Substitutions in an antibody Fv designed against ThiS

The binder covers a largely nonpolar patch of strands and adjoining loops on the sulfur carrier protein ThiS from Thiomicrorhabdus. All structures and outcomes here are computed, not measured.

Target sequence: MNIIVNQQTLSFEHKVNMPKVIEEGKFIPPYAVLLNDEFLPKSQYQDTWLKENDKVEIVGAIQGG

Starting Fv: VH: EVQLVQSGAEVKKPGSSVKVSCKASGGSFSRYVISWVRQAPGQGLEWMGGIIPLGGITNYAQKFQGRVTITADESTSTAYMELSSLRSEDTAVYYCARSANYEDAFDIWGQGTLVTVSS VL: NFMLTQPHSVSESPGKTVTISCTRSSGSIGSGNIYWYQQRPGSAPTTVIYRNTERASGVPDRFSGSIDSSSNSASLTISGLKTEDEADYYCQSVDIDKKTIVFGGGTKLTVL

This is the structural model for those sequences.
């Protein structure tokens, strides 16, 4: 499954939710999240499951190595 | 063209609070980091904290934690910085500045707001 | 938190070259990007160097940035000095662990 994160493609072999996408991208708080151009509150991350070619934008974040 | 326009100079007494505004015009506001940076007379630049207006996500320097509150109003494209329990050492020019994220440069700066704390 | 240490002041004659250093006190200089700002009296800072080495739009090519891992420092170099270059200069980076922004102490450049 391919997810577009900050205009880069991340690939996952399994079903993933928003916390897994954030972890794989190594984004460090603080940040805000947009899913398909709509704001996603942090309270909804755990229950938000991604689909093929979903567009995720992590706004403001520091990105680790 | 994007501009950050700040509220005017203020004179405050010790122990009071000040709230400085920073209005963005001519461009995107909510998807950026708006930071507050101060400069005491003859001194260097000091980062106080910032906000991502999208979601109201704040980040404060530890020195100012508990005294500074940064807010944003997306409908007016305006960020605010409130500093409480003012002391004479808080006399400074206060800048707002925009960056794409917390590890990027400040590409747009407000004109600065002088806050003078005196008895 | 780490500190970014700059010389308090530097001076040089028109046409000459100066280098302003920015030394990181702990952790690697390379762990975050270094930005350089110019501030003229009475004005807000403006960016002159992005991401260690990239000049901001409109900045003359006599301004350059560099990183030296062996001294754990960044440098701003200004060649062909002009009187208009007289300003305060600040380096800046992010502290990834503390999630905070760190400025250098600033350097006053005088062009004699």
């Amino acid at each position: 499954m391919n997810i577009i994160v900050n205009q880069q493609t991340l690939s996952f072999e399994h079903k993933v939710n928003m916390p897994k996408v954030i972890e794989e991208g190594k984004f460090i708080p603080p940040y805000a999240v947009l899913l398909n151009d709509e704001f996603l509150p942090k309270s909804q991350y755990q229950d938000t499951w991604l689909k093929e070619n979903d567009k995720v934008e992590i706004v403001g974040a520091i990105q680790g190595g | 063209e994007v501009q950050l326009v700040q509220s005017g100079a203020e004179v405050k007494k010790p122990g009071s609070s000040v709230k400085v505004s920073c209005k963005a015009s001519g461009g995107s506001f909510s998807r950026y980091v708006i930071s507050w940076v101060r400069q005491a007379p003859g001194q260097g630049l000091e980062w106080m904290g910032g906000i991502i207006p999208l979601g109201g996500i704040t980040n404060y320097a530890q020195k100012f934690q508990g005294r500074v509150t940064i807010t944003a109003d997306e409908s007016t494209s305006t960020a605010y910085m409130e500093l409480s329990s003012l002391r004479s050492e808080d006399t400074a020019v206060y800048y707002c500045a925009r960056s794409a994220n917390y590890e990027d440069a400040f590409d747009i700066w407000g004109q600065g707001t002088l806050v003078t704390v005196s008895s | 938190n780490f500190m970014l240490t700059q010389p308090h002041s530097v001076s040089e004659s028109p046409g000459k070259t100066v280098t302003i250093s920015c030394t990181r006190s702990s952790g690697s200089i390379g762990s975050g990007n270094i930005y350089w700002y110019q501030q003229r009296p009475g004005s807000a800072p403006t960016t002159v160097i992005y991401r260690n080495t990239e000049r901001a739009s409109g900045v003359p090519d006599r301004f350059s940035g560099s990183i030296d891992s062996s001294s754990n420092s960044a440098s701003l170099t200004i060649s062909g000095l002009k009187t208009e270059d007289e300003a305060d200069y600040y380096c800046q980076s992010v502290d990834i662990d503390k999630k905070t922004i760190v400025f250098g102490g600033g350097t006053k450049l005088t062009v004699l």

Numbering is sequential along each chain. Binder residues are marked heavy or light, and all others belong to the target.

The first mutant combines heavy Tyr102Asp and light Lys99Glu. The tyrosine touches Pro30 and Ile62 and forms a backbone hydrogen bond with Gly60; the lysine touches Ile28. This binder is predicted to underperform the starting design. No reliable pose emerges, though lost aromatic packing may contribute.

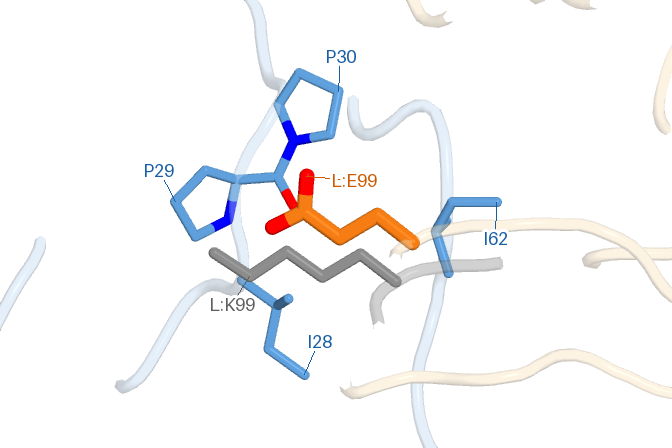
Light Lys99Glu near Ile28, Pro29, Pro30 and Ile62, with the old side chain gray, the new orange and target residues blue. The close-ups each come from a single predicted structure, whose polar contacts are dashed; the text goes by what most predictions agree on, which may be fewer bonds.

Heavy Gly55Ala and heavy Asn101Leu replace residues that graze Phe39 and rest on Gly60, respectively. Computationally, this mutant binds unfavorably compared with the running best. Its placement is uncertain, leaving the cause unexplained.

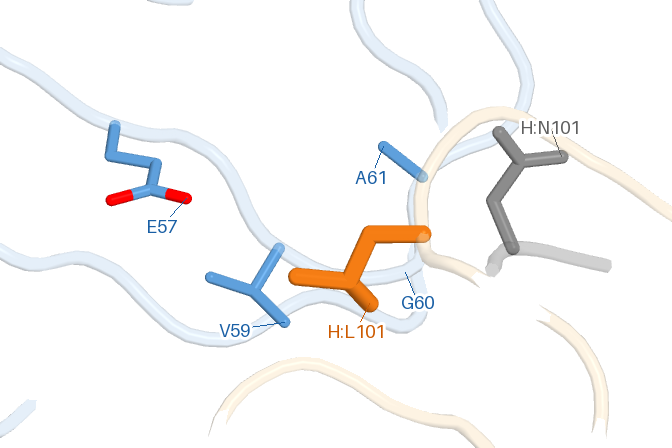
Heavy Asn101Leu, laid onto the earlier pose, near Glu57, Val59, Gly60 and Ala61.

Consider heavy Thr58Val, at a position without steady contact, and heavy Asn59Asp, at one touching Pro30. Predicted affinity is lowered. The valine makes no steady contact, and the aspartate retains Pro30. Heavy Ile57 gains Tyr31 and light Lys99 gains Pro29, while light Val94 loses Ile62. A charge against the nonpolar proline may be costly here.

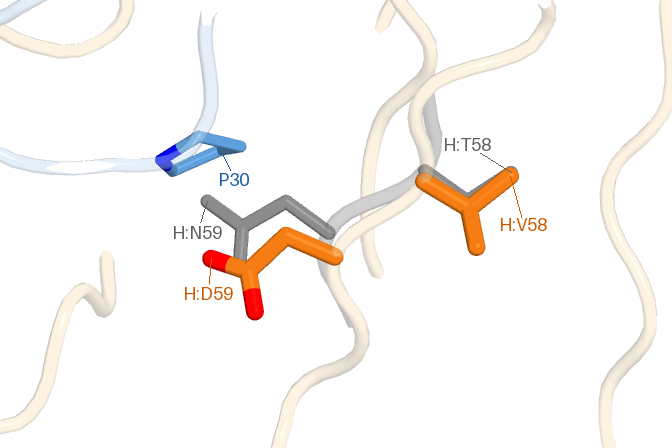
Heavy Asn59Asp and heavy Thr58Val, shown with Pro30.

Heavy Glu103Lys accompanies light Lys99Glu. The original glutamate touches Ile62 and hydrogen-bonds to the Gln63 backbone, while the original lysine meets Ile28. Modelling flags a possible affinity loss. No dependable pose results; either charge reversal could disturb these loop contacts.

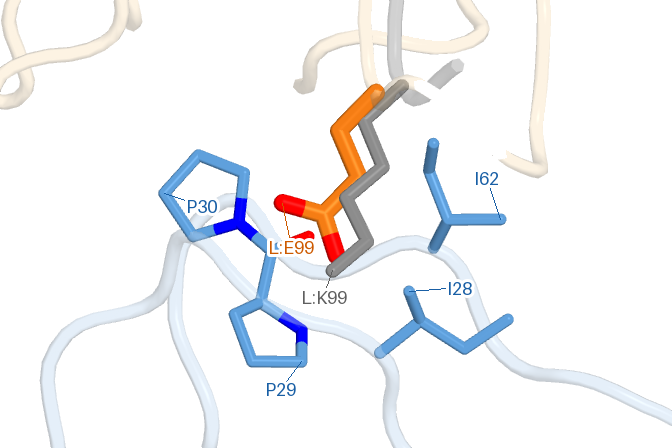
Light Lys99Glu beside Ile28, Pro29, Pro30 and Ile62.

Heavy Gly55Met and heavy Tyr102Leu replace the glycine near Phe39 and the tyrosine contacting Pro30, Gly60 and Ile62. The predicted outcome is a destabilized complex. The pose shifts: methionine covers Pro30, Tyr31, Ala32 and Val59, and heavy Asn101 hydrogen-bonds to the Gly60 backbone. However, the new leucine finds no steady partner, heavy Ile52 loses Tyr31 and Val59, and heavy Leu54 loses Leu34. The new packing apparently fails to repay what is displaced.

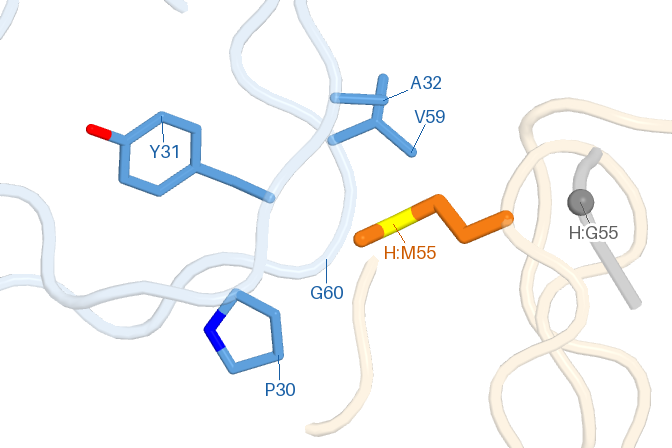
Heavy Gly55Met near Pro30, Tyr31, Ala32 and Val59, with the old binder laid onto the new pose.

Heavy Leu54Val and heavy Gly55Glu alter the leucine lying against Ala32, Leu34 and Phe39 and the glycine grazing Phe39. The binder is predicted to underperform the running best by a wide margin. Its pose is unresolved, but a shorter side chain and an added charge plausibly suit this hydrophobic patch poorly.

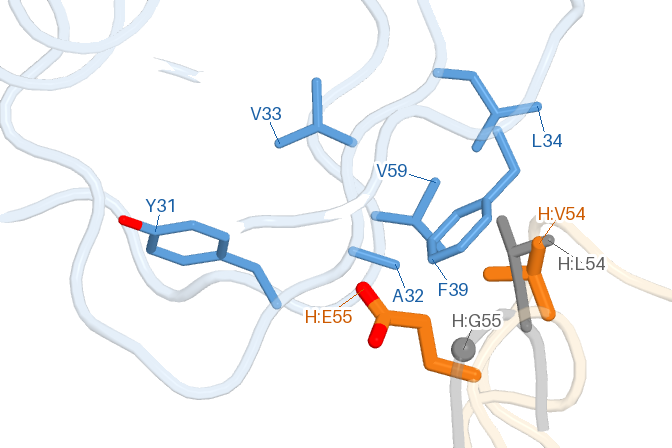
Heavy Leu54Val and heavy Gly55Glu near Ala32, Leu34 and Phe39.

Heavy Val33Gln and heavy Tyr102Glu replace a valine that brushes Gly60 and the tyrosine at Pro30, Gly60 and Ile62. Computed binding compares unfavorably with the running best. New contacts cannot be assigned, although both replacements may be too polar for these surroundings.

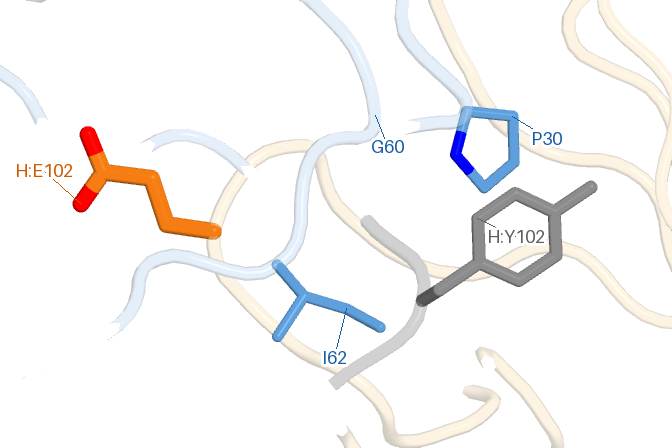
Heavy Tyr102Glu, laid onto the earlier pose, near Pro30, Gly60 and Ile62.

Consider heavy Leu54Thr with heavy Ile57Thr. The leucine contacts Ala32, Leu34 and Phe39, and the isoleucine Pro30 and Ala32. Predicted affinity is sharply lowered. No trustworthy pose is found; threonine may be too small and polar to stand in for the leucine.

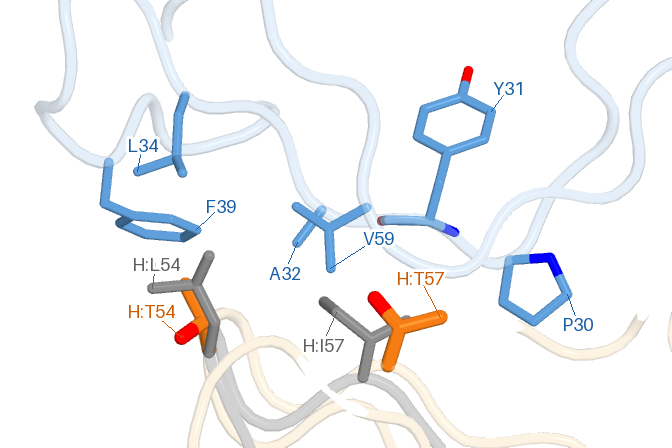
Heavy Leu54Thr and heavy Ile57Thr, laid onto the earlier pose, near Pro30, Ala32, Leu34 and Phe39.

Heavy Val33Ala and light Lys99Glu change the residues brushing Gly60 and touching Ile28, respectively. The prediction flags a possible large affinity loss, with no settled pose. Every mutant carrying light Lys99Glu fares worse, suggesting that an acid is unwelcome there, although it is never tested alone.

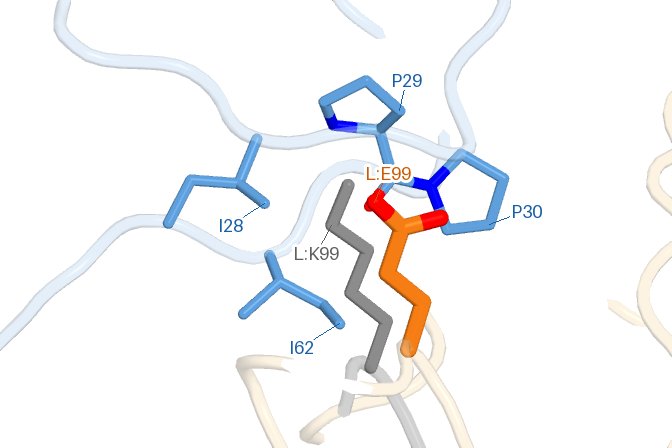
Light Lys99Glu with Ile28, Pro29, Pro30 and Ile62.

Heavy Leu54Lys and light Val94Phe replace the leucine on Ala32, Leu34 and Phe39 and a valine on Ile62. Together they are predicted to destabilize the complex greatly. The binder cannot be placed reliably; charge on the hydrophobic patch or crowding at Ile62 could be responsible.

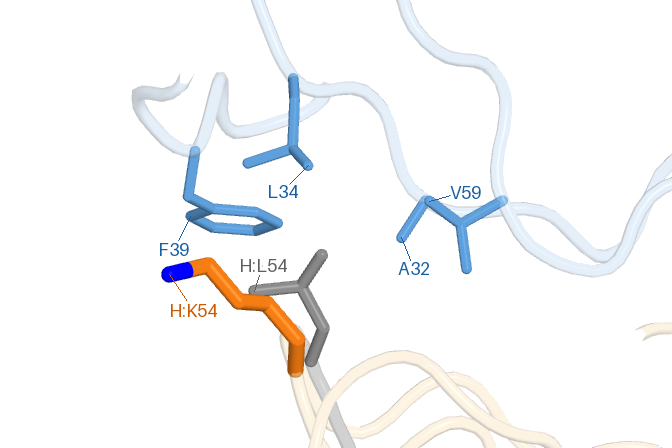
Heavy Leu54Lys, laid onto the earlier pose, near Ala32, Leu34, Phe39 and Val59.

Heavy Ile57Asp and light Lys99His replace the isoleucine on Pro30 and Ala32 and the lysine on Ile28. This binder is predicted to outperform the running best, and both substitutions are carried forward. The aspartate keeps Pro30, gives up Ala32 and forms a salt bridge with Lys42 on a helix. The histidine keeps Ile28 and hydrogen-bonds to the Pro29 backbone. Either new polar interaction could explain the gain.

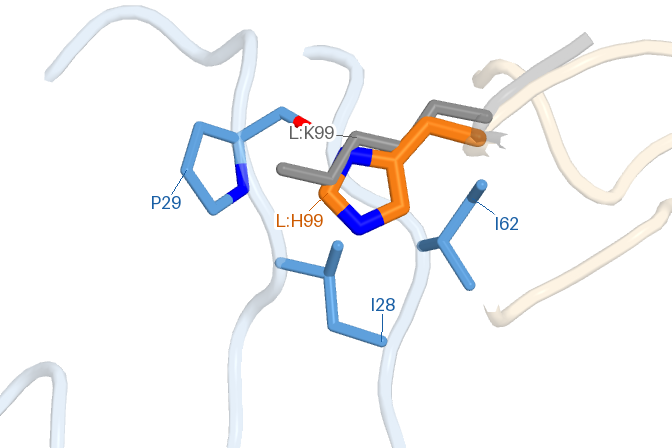
Light Lys99His near Ile28, Pro29 and Ile62.

Heavy Leu54Phe and heavy Glu103Gly alter the leucine on Ala32, Leu34 and Phe39 and the glutamate at Ile62 and Gln63. Computationally, the mutant binds far less favorably than the new running best. Phenylalanine keeps Leu34 and Phe39 but loses Ala32, while glycine only grazes Ile62 and lacks the Gln63 hydrogen bond. These losses seem to outweigh a new salt bridge from heavy Arg31 to Asp37 and contact between heavy Asn101 and Ala61.

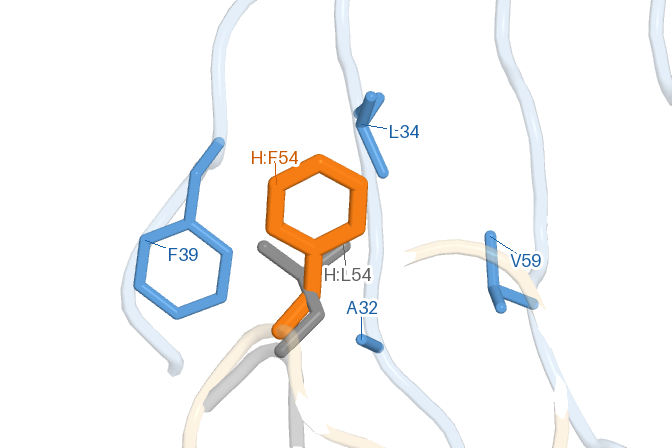
Heavy Leu54Phe near Ala32, Leu34, Phe39 and Val59.

Consider heavy Glu103Asp, which shortens the acid at Ile62 and Gln63, with light Glu54Gln, at a position lacking steady contact. Predicted affinity is essentially unchanged, and neither is kept. The aspartate holds Ile62 without the Gln63 bond, the glutamine stays unengaged, and heavy Asn101 gains Ala61. That hydrogen bond therefore appears dispensable.

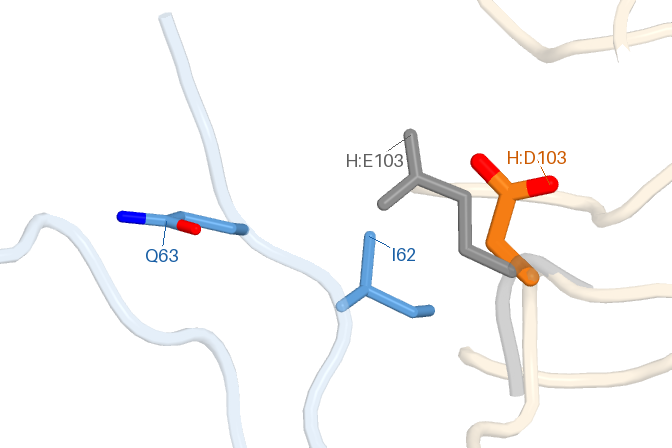
Heavy Glu103Asp near Ile62 and Gln63.

Heavy Glu103Lys and light His99Asn replace the glutamate at Ile62 and Gln63 and the histidine at Ile28 and Pro29. Modelling flags a possible steep drop in affinity. No pose is well defined; disturbing both target loops at once is a plausible cause.

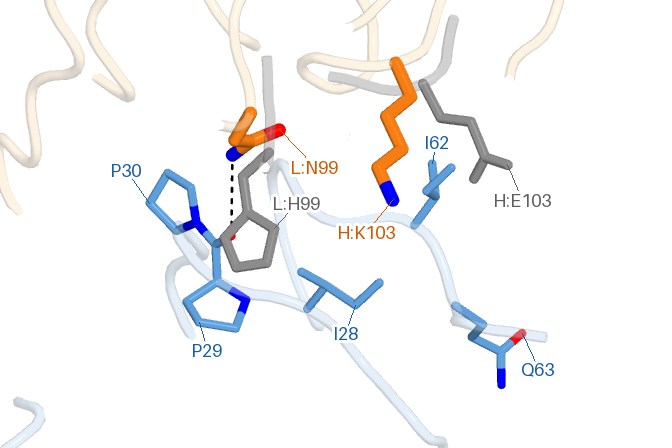
Light His99Asn and heavy Glu103Lys near Ile28, Pro29, Pro30, Ile62 and Gln63.

Heavy Asp104Pro and light Gly32Asn change residues with no steady target contact. The predicted outcome is a stabilized complex, and both enter the running best. Proline rests against Ile62, while the asparagine makes no steady contact. Heavy Val33 gains Pro30, and heavy Asp57 and heavy Asn59 hydrogen-bond to the backbones of Tyr31 and Pro29, respectively. Heavy Ile52 releases Val59 and Gly60, and heavy Leu54 releases Leu34. Proline may add nonpolar packing and stiffen its loop, though its contribution is not isolated.

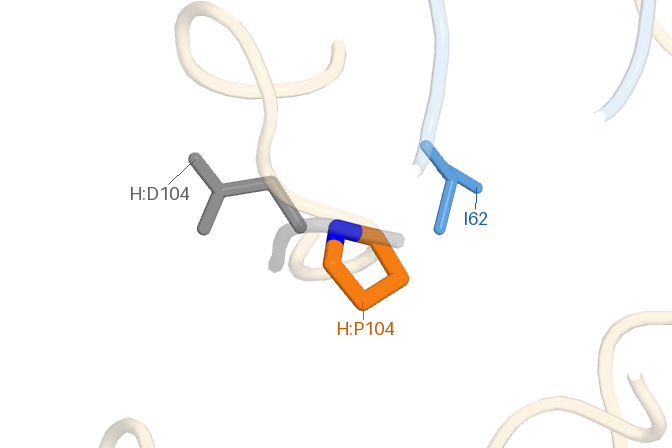
Heavy Asp104Pro near Ile62, with the old binder laid onto the new pose.

Heavy Asp57Leu and heavy Tyr102Asp replace the aspartate engaging Pro30, Tyr31 and Lys42 and the tyrosine, which now touches Asn6 and hydrogen-bonds to target Glu57. The binder is predicted to fall far below the running best. Leucine touches Pro30 and Tyr31 but supplies neither hydrogen bond nor salt bridge, and the new aspartate merely skims Ala61. Losses at both sites probably contribute.

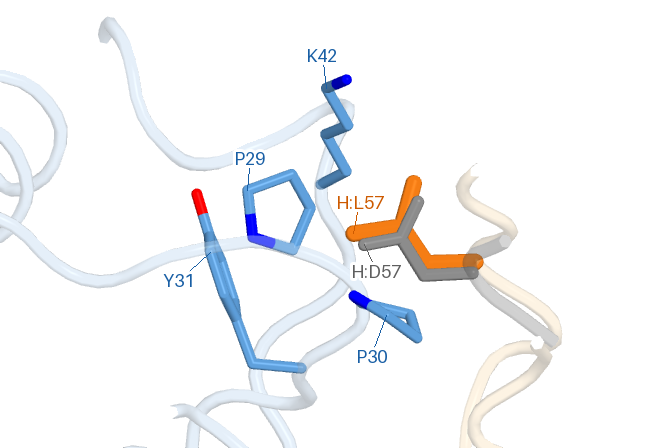
Heavy Asp57Leu near Pro29, Pro30, Tyr31 and Lys42.

The best design overall carries heavy Ile57Asp, heavy Asp104Pro, light Gly32Asn and light Lys99His. It is predicted to bind far better than the start, with moderate confidence in the modelled interface.

Final Fv: VH: EVQLVQSGAEVKKPGSSVKVSCKASGGSFSRYVISWVRQAPGQGLEWMGGIIPLGGDTNYAQKFQGRVTITADESTSTAYMELSSLRSEDTAVYYCARSANYEPAFDIWGQGTLVTVSS VL: NFMLTQPHSVSESPGKTVTISCTRSSGSIGSNNIYWYQQRPGSAPTTVIYRNTERASGVPDRFSGSIDSSSNSASLTISGLKTEDEADYYCQSVDIDKHTIVFGGGTKLTVL

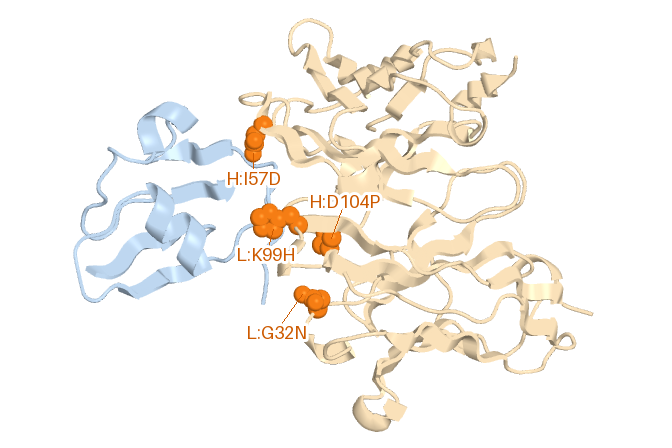
The final complex, with the target pale blue, the binder pale orange and side chains that differ from the start as orange spheres.

The predictions favor nonpolar packing supported by well-placed polar partners. Heavy Val33 and heavy Ile52 cover Pro30, heavy Leu54 meets Ala32 and Phe39, heavy Pro104 meets Ile62, and light Ile96 and light His99 meet Ile28. Around them, heavy Asp57 pairs with Lys42, heavy Asn59 bonds to the Pro29 backbone, and heavy Arg31 and heavy Tyr102 engage target Glu57.

Because substitutions come in pairs, individual preferences remain inferences. The predictions favor leucine at heavy 54, a short acid at heavy 57, tyrosine at heavy 102, either acid at heavy 103, proline at heavy 104 and histidine at light 99. They disfavor replacing heavy Leu54, heavy Gly55 or heavy Tyr102, placing an acid at heavy 59 or light 99, and putting lysine or glycine at heavy 103.